# Substitutions in a minibinder against a bacterial glutathione S-transferase domain-containing protein

The target was a bacterial glutathione S-transferase domain-containing protein.

Target sequence: MLLYHGARPNPRAVRMFMAEKQLVIPMCDMDVDGGENRRPEFVVRNPAGQVPVLELNDGSWIAETGAIFQYLEETYPEPAFIGSNVEERAETRLWQRRIERRITEPLYAAFHYGKGFEMYKTRMLVLPECVPGPVALMEDGMRWLNALLSVHSTIVPRRLTIADMVLFAAIDFGAGVGWPLPIDLPHLARWFQGIADRPSAEFSLHPRSLQTGIHY

Starting binder sequence: MEVLEQWFTEKGRVKLAVRFPSGNLAGGLAKTPDDEGYVPNRQALSEEEKELLRRAVREAVEERERERRR

Backbone model:
């Protein structure tokens, strides 16, 4: 297998998942800033033109971070970060969907329309006049999650899951691109630091982070 | 042994990815050459492979120190 990845939060979430599963998969580093992932030879195989992409041994491609997680956990079940049974997997999926809808999707929109506008205006529809909407949605979602986290160290109580990895990668990226974690969200801050202290959080960083000061 | 990735993180740890002569792959994160570090590899490394990683960490740290003295 080969992972096409790059200097972005979603590929980092996959690298973190791999590290936590103790998986070593060869990687192909795509120049996302330079638009290598937008070239015709890539887009013809992944119409989204995005990383991460997992190439299987038969040469087929699995795109989308969630699909890659599912494939890898079904192939390598232990340790589980989606779940060991149908109930655990359902709970992980519901939390992943909640944090994506409420936090990570608005965060990425705020980036693409705001600080990322010059880079992304030739790659997708960007709406710079709409930045306040996604920012407000992201902040509301973070406040909502902060209240729910309360005493827990993981989004799904008592289990480290892909929800933690996806959200951590997004928030760490967001801090570097104008959306720092608000100082008045102590439970979310404690959760963030707990994930940040894991060896996989440092191991999953892309070397471009040194050049840019942006964590991905 | 082939070094596929080598750089120092903001926390001053060396991050490595290598292919051993056996063809086995490993990644690692270590602070010093004597640090066993973080080696997220499902396959147990042989004593020879562990020694190769320790040497790679030592060489990276020594090279960084030489560069900083310039």
């Amino acid at each position: 297998m080969l992972l096409y990845h790059g200097a972005r939060p979603n590929p980092r979430a996959v690298r973190m998942f791999m590290a936590e599963k103790q998986l070593v998969i060869p990687m192909c580093d795509m120049d996302v800033d330079g638009g290598e992932n937008r070239r015709p030879e890539f887009v013809v195989r992944n119409p989204a033109g995005q990383v991460p992409v997992l190439e299987l041994n038969d040469g087929s491609w699995i795109a989308e971070t969630g699909a890659i997680f599912q494939y890898l956990e079904e192939t390598y079940p232990e340790p589980a970060f989606i779940g060991s049974n149908v109930e655990e997997r359902a709970e992980t999926r519901l939390w992943q969907r909640r944090i994506e809808r409420r936090i990570t999707e608005p965060l990425y929109a705020a980036f693409h329309y705001g600080k990322g506008f010059e880079m992304y205006k030739t790659r997708m529809l960007v709406l710079p006049e709409c930045v306040p909407g996604p920012v407000a949605l992201m902040e509301d979602g973070m406040r909502w999650l902060n209240a729910l986290l309360s005493v827990h160290s993981t989004i799904v109580p008592r289990r480290l899951t892909i929800a933690d990895m996806v959200l951590f990668a997004a928030i760490d990226f967001g801090a570097g691109v104008g959306w720092p974690l608000p100082i008045d969200l102590p439970h979310l801050a404690r959760w963030f630091q707990g994930i940040a202290d894991r060896p996989s959080a440092e191991f999953s960083l892309h070397p471009r982070s040194l050049q840019t000061g942006i964590h991905y | 042994m082939e070094v596929l990735e080598q750089w120092f993180t903001e926390k001053g740890r060396v991050k490595l990815a290598v292919r051993f002569p056996s063809g086995n792959l490993a990644g690692g994160l270590a602070k010093t050459p004597d640090d066993e570090g973080y080696v997220p590899n499902r396959q147990a490394l042989s004593e020879e492979e562990k020694e190769l990683l320790r040497r790679a960490v030592r060489e990276a740290v020594e090279e960084r120190e030489r560069e900083r003295r310039r």

All structures and changes in binding were predicted computationally, and none was measured in the laboratory.

## 1. E49D

The first trial shortened Glu49, a residue in the binder's helix with no stable contact to the target. Predicted binding was improved, and this variant became the template, the design on which further substitutions were made. Asp49 kept the negative charge and likewise stayed clear of the target. Elsewhere, binder Arg13 stopped packing against target Glu202, and binder Arg42 lost its hydrogen bond to the backbone of target Lys21 and its packing against target Leu23. These losses did not explain the gain.

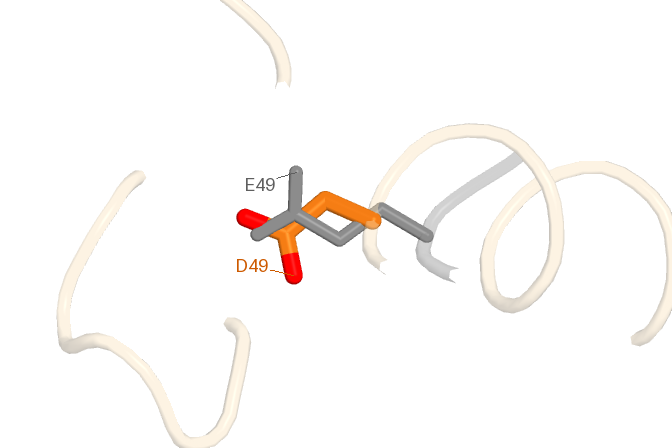
E49D, with the old side chain in gray and the new one in orange; target residues, blue in the close-ups, are too distant to appear here. Dashes in these pictures mark polar contacts in a single prediction; the description keeps to bonds found in a majority of the models.

## 2. G28V

Gly28, in the binder's third strand, only grazed target Phe203. With valine there, the design came out ahead in the prediction, and G28V joined E49D in the template. Val28 also made only marginal contact with Phe203. Valine suits β-strands much better than flexible glycine does, so it may have steadied the strand that presents binder Leu25 and Leu29 to the target.

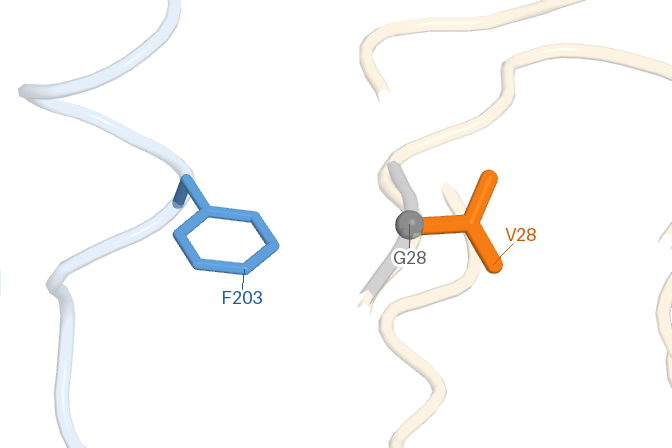
G28V, shown with target Phe203.

## 3. Q43A

Binder Gln43 lay in a loop and had no lasting contact with the target. Trimming it to alanine left predicted binding unchanged, and the template was kept. Ala43 was also out of contact, suggesting that the glutamine amide contributed little.

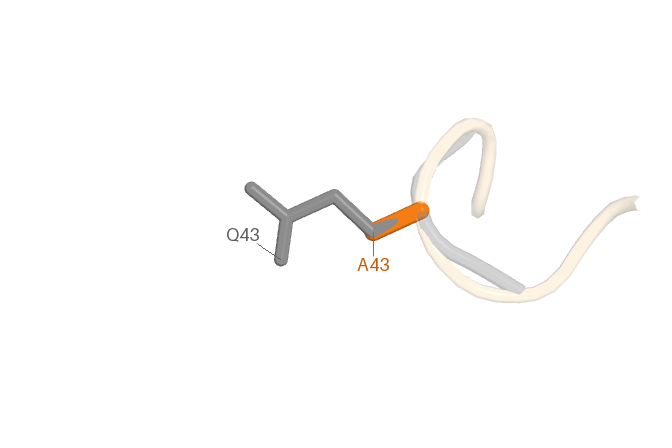
Q43A, with no target residue near enough to be drawn.

## 4. K15Y

Lys15, in the binder's second strand, packed against target Phe203 and hydrogen-bonded to its backbone. The predicted effect of tyrosine was strongly negative, and Lys15 was retained. The variant could not be placed reliably on the target, so its contacts were unknown. A slender, flexible lysine can lie along an aromatic ring while its amino group reaches a backbone carbonyl, an arrangement that a bulky, rigid tyrosine probably could not reproduce.

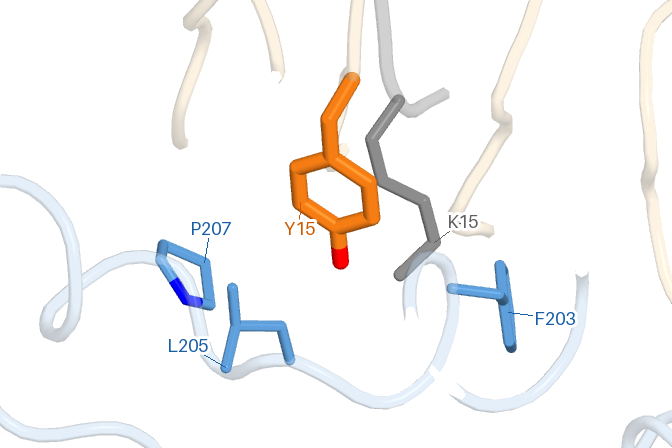
K15Y, shown with target Phe203, Leu205 and Pro207.

## 5. F8W

Phe8, in the binder's first strand, just brushed target Leu210. The tryptophan variant came out level with the template in the prediction and was not adopted. Trp8 made the same glancing contact, so the larger ring apparently found no additional target surface to cover.

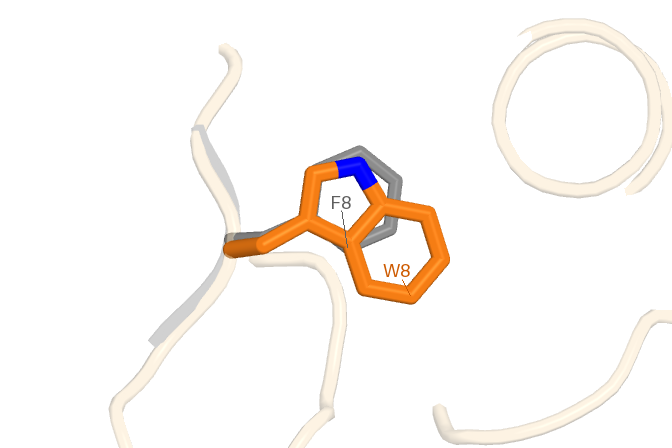
F8W, with no target residue within drawing range.

## 6. F8Y

This trial added a hydroxyl group to the same binder residue, Phe8, at the fringe of target Leu210. Predicted binding was unchanged, and phenylalanine stayed. Tyr8 hardly reached Leu210 either. Binder Tyr38 lost its hydrogen bond and packing with target Ala19, at no evident cost. Position 8 seemed too peripheral for the choice of aromatic ring to matter.

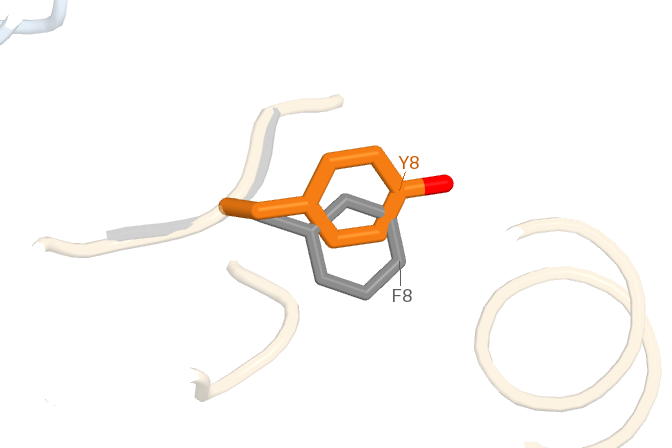
F8Y, with no target residue close enough to show.

## 7. L25F

Leu25, in the binder's third strand, rested on Val24 and Pro26, nonpolar residues in a target loop. Phenylalanine had a neutral predicted effect and was not carried forward. Phe25 kept the contact with Pro26 but not with Val24. Aromatic rings stack well on proline, which may have offset the loss.

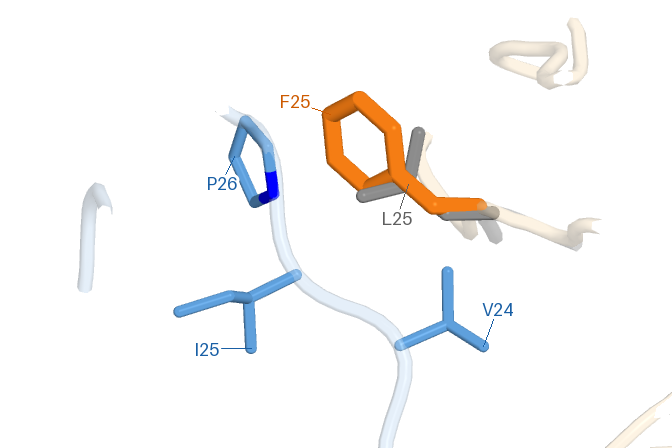
L25F, shown with target Val24, Ile25 and Pro26.

## 8. W7F

Trp7, in the binder's first strand, covered target Leu205, His206, Pro207 and Leu210. Substituting the smaller phenylalanine made no appreciable difference to predicted binding, and the template kept tryptophan. Phe7 packed only against His206 and Pro207, while binder Tyr38 lost its packing against target Ala19. An aromatic ring over the middle of this patch appeared to be sufficient.

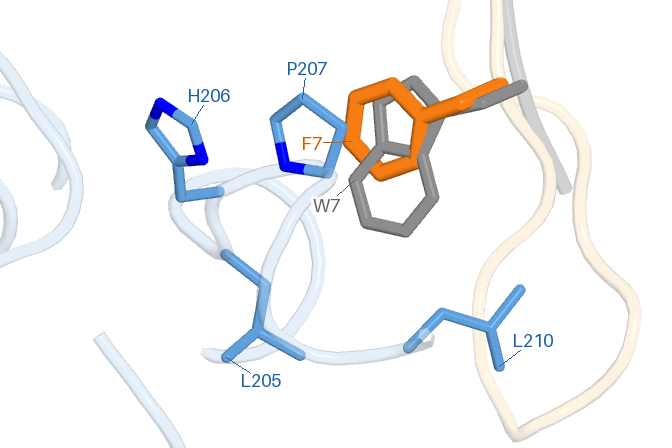
W7F, shown with target Leu205, His206, Pro207 and Leu210.

## 9. Y38N

Tyr38, in a binder loop, packed against target Ala19, Pro199, Ser200 and Phe203 and hydrogen-bonded to the Ala19 backbone. With asparagine in its place, predicted binding was greatly reduced, and the substitution was discarded. Asn38 touched only Pro199. Nearby, binder Pro40 exchanged target Ala19 for Gln22, and binder Asn41 lost target Val24. The short, polar side chain probably could not span the target's helices as tyrosine had, allowing the surrounding loop to shift.

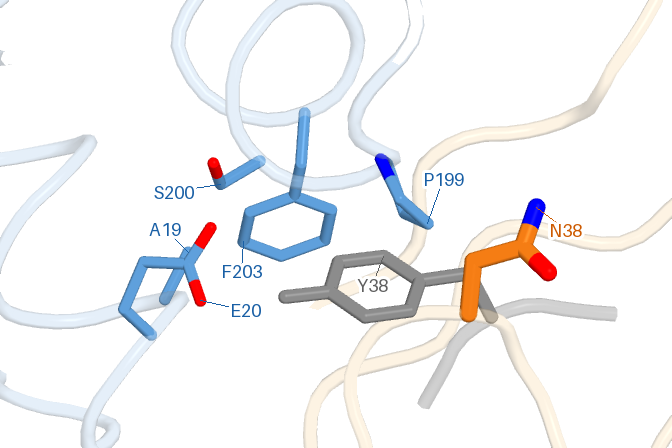
Y38N, shown with target Ala19, Glu20, Pro199, Ser200 and Phe203.

## 10. L25M

Methionine was tried in place of binder Leu25, which lay against target Val24 and Pro26. The prediction put the variant on a par with the template, so leucine remained. Met25 preserved both contacts. Together with L25F, this suggested that the patch accepted hydrophobic side chains of varied shape.

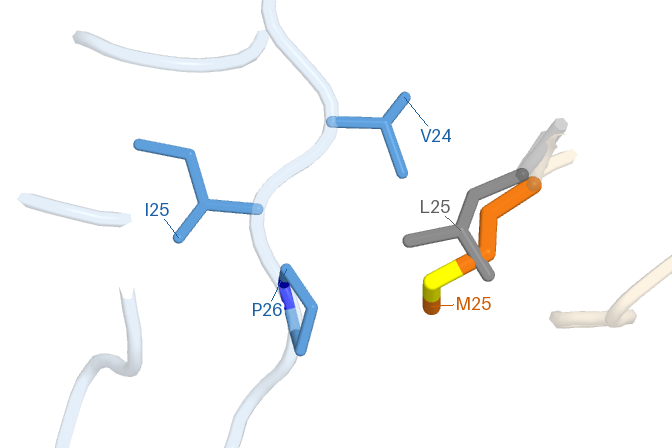
L25M, shown beside target Val24, Ile25 and Pro26.

## 11. R42K

Binder Arg42, a loop residue, had touched the target in the starting design but no longer did so consistently in the template. Predicted binding was unchanged with lysine, and the template stood. Lys42 kept the positive charge and formed no stable contact either, so the arginine's guanidinium group appeared dispensable.

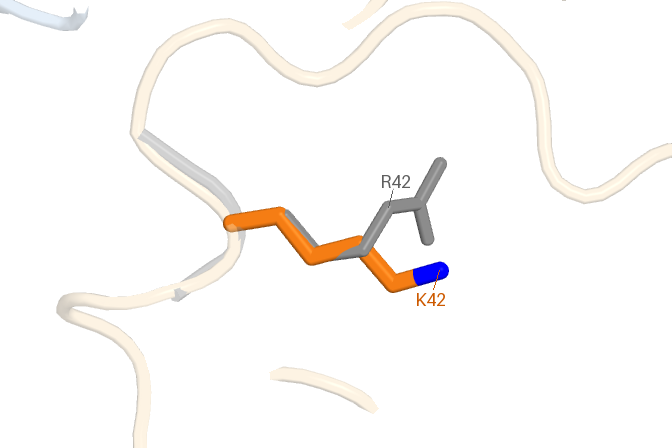
R42K, with no target residue near enough to appear.

## 12. Y38L

Leucine replaced binder Tyr38, whose ring lay among target Ala19, Pro199, Ser200 and Phe203, with a hydrogen bond to the Ala19 backbone. The variant came out far behind in the prediction, and tyrosine was kept. Like asparagine, Leu38 reached only Pro199. Binder Pro40 lost target Ala19 and Phe203, and binder Asn41 lost target Val24, although binder Arg13 regained packing against target Glu202.

Hydrophobicity alone was evidently insufficient. Both substitutions removed the ring and the hydroxyl together, so their contributions could not be separated. Because F8Y had lost the Ala19 hydrogen bond without a predicted penalty, the ring's reach and packing were the likelier requirement.

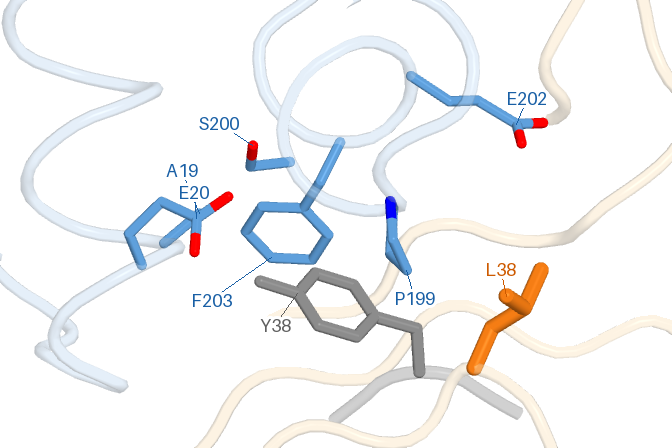
Y38L, shown with target Ala19, Glu20, Pro199, Ser200, Glu202 and Phe203.

## 13. R13K

Arg13, in the binder's second strand, formed a salt bridge with target Glu202. The predicted effect of lysine was neutral, leaving arginine in the template. Lys13 maintained the salt bridge and also packed against Glu202. Either positive side chain seemed able to partner this carboxylate.

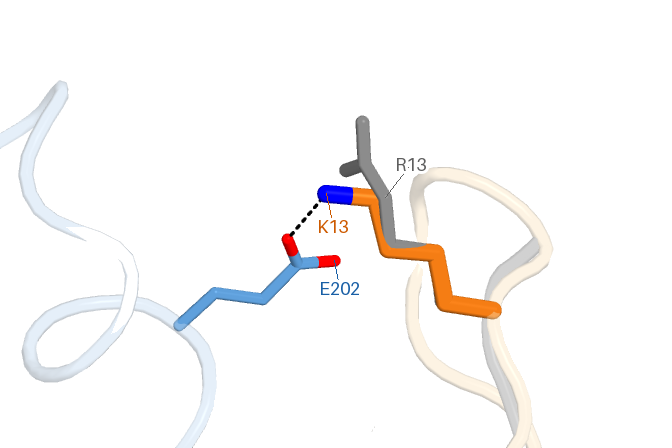
R13K, shown with target Glu202.

## 14. R55E

This substitution reversed the charge of Arg55, which sat in the binder's helix without persistent target contact. Predicted binding was unchanged, and the variant was set aside. Glu55 also stayed off the interface, where its charge presumably had little influence on the target.

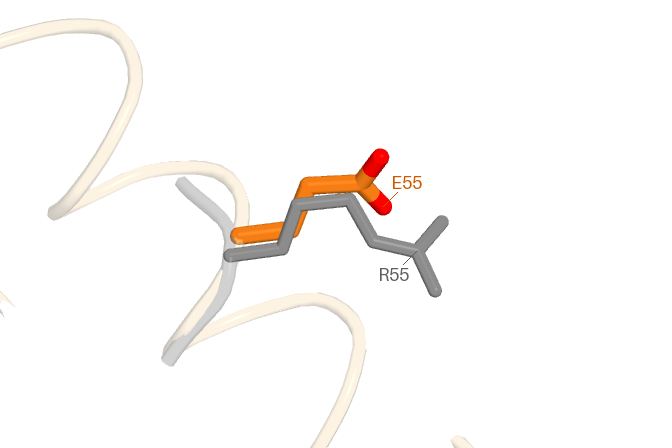
R55E, with no target residue in drawing range.

## 15. T9H

Thr9, in the binder's first strand, both packed against and hydrogen-bonded to target Glu202. Histidine reduced predicted binding and was not adopted. His9 kept both interactions, and binder Arg13 gained packing against Glu202. However, binder Lys11 lost its contact with Glu202, and binder Tyr38 lost its hydrogen bond and packing with target Ala19. The larger ring may have crowded the residues around Glu202. The Tyr38 changes were unlikely to be the sole cause, since they had also accompanied the neutral F8Y.

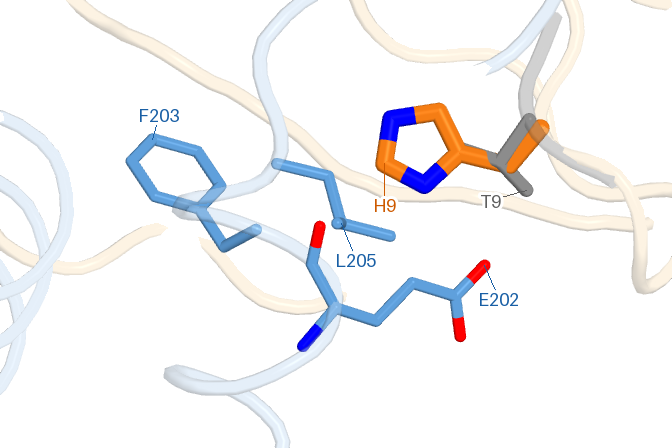
T9H, shown with target Glu202, Phe203 and Leu205.

## 16. L29Q

Leu29, in the binder's third strand, packed against target Glu202 and Phe203. The predicted effect of glutamine was negative, and leucine was retained. Gln29 still lay against both residues and added hydrogen bonds to Glu202 and the Phe203 backbone. Those bonds probably did not repay the cost of stripping water from a polar amide and giving up leucine's nonpolar surface beside the ring.

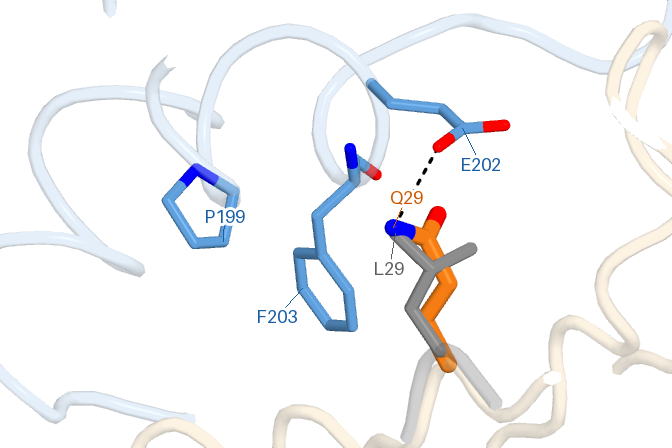
L29Q, shown with target Pro199, Glu202 and Phe203.

## Final design

The best design carried E49D and G28V. Its predicted binding was greatly improved over the start, and its interface was modelled with confidence.

Final binder sequence: MEVLEQWFTEKGRVKLAVRFPSGNLAGVLAKTPDDEGYVPNRQALSEEDKELLRRAVREAVEERERERRR

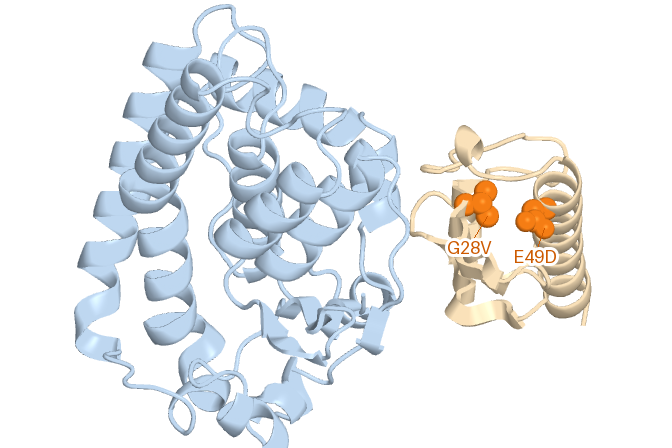
The final complex, with the target in pale blue, the binder in pale orange and the side chains at E49D and G28V as orange spheres.

## What the predictions favored

The interface centered on target Glu202 and Phe203. Around Phe203, the predictions favored binder Tyr38 bridging to target Ala19 and Pro199, a flexible Lys15 reaching the target backbone, and a nonpolar Leu29. At Glu202, they favored a compact hydrogen-bonding threonine at binder position 9 and accepted either arginine or lysine at 13.

The flanks were more tolerant. Tryptophan or phenylalanine served at binder position 7, over target His206 and Pro207, and leucine, methionine or phenylalanine served at 25, against target Pro26. Both predicted gains came from binder residues with little or no target contact: valine in the strand at 28 and, for unclear reasons, aspartate in the helix at 49.

The predictions argued most strongly against shortening binder Tyr38 or putting a bulky ring at 15. They also disfavored histidine at 9 and a polar amide at 29, even though the latter added hydrogen bonds.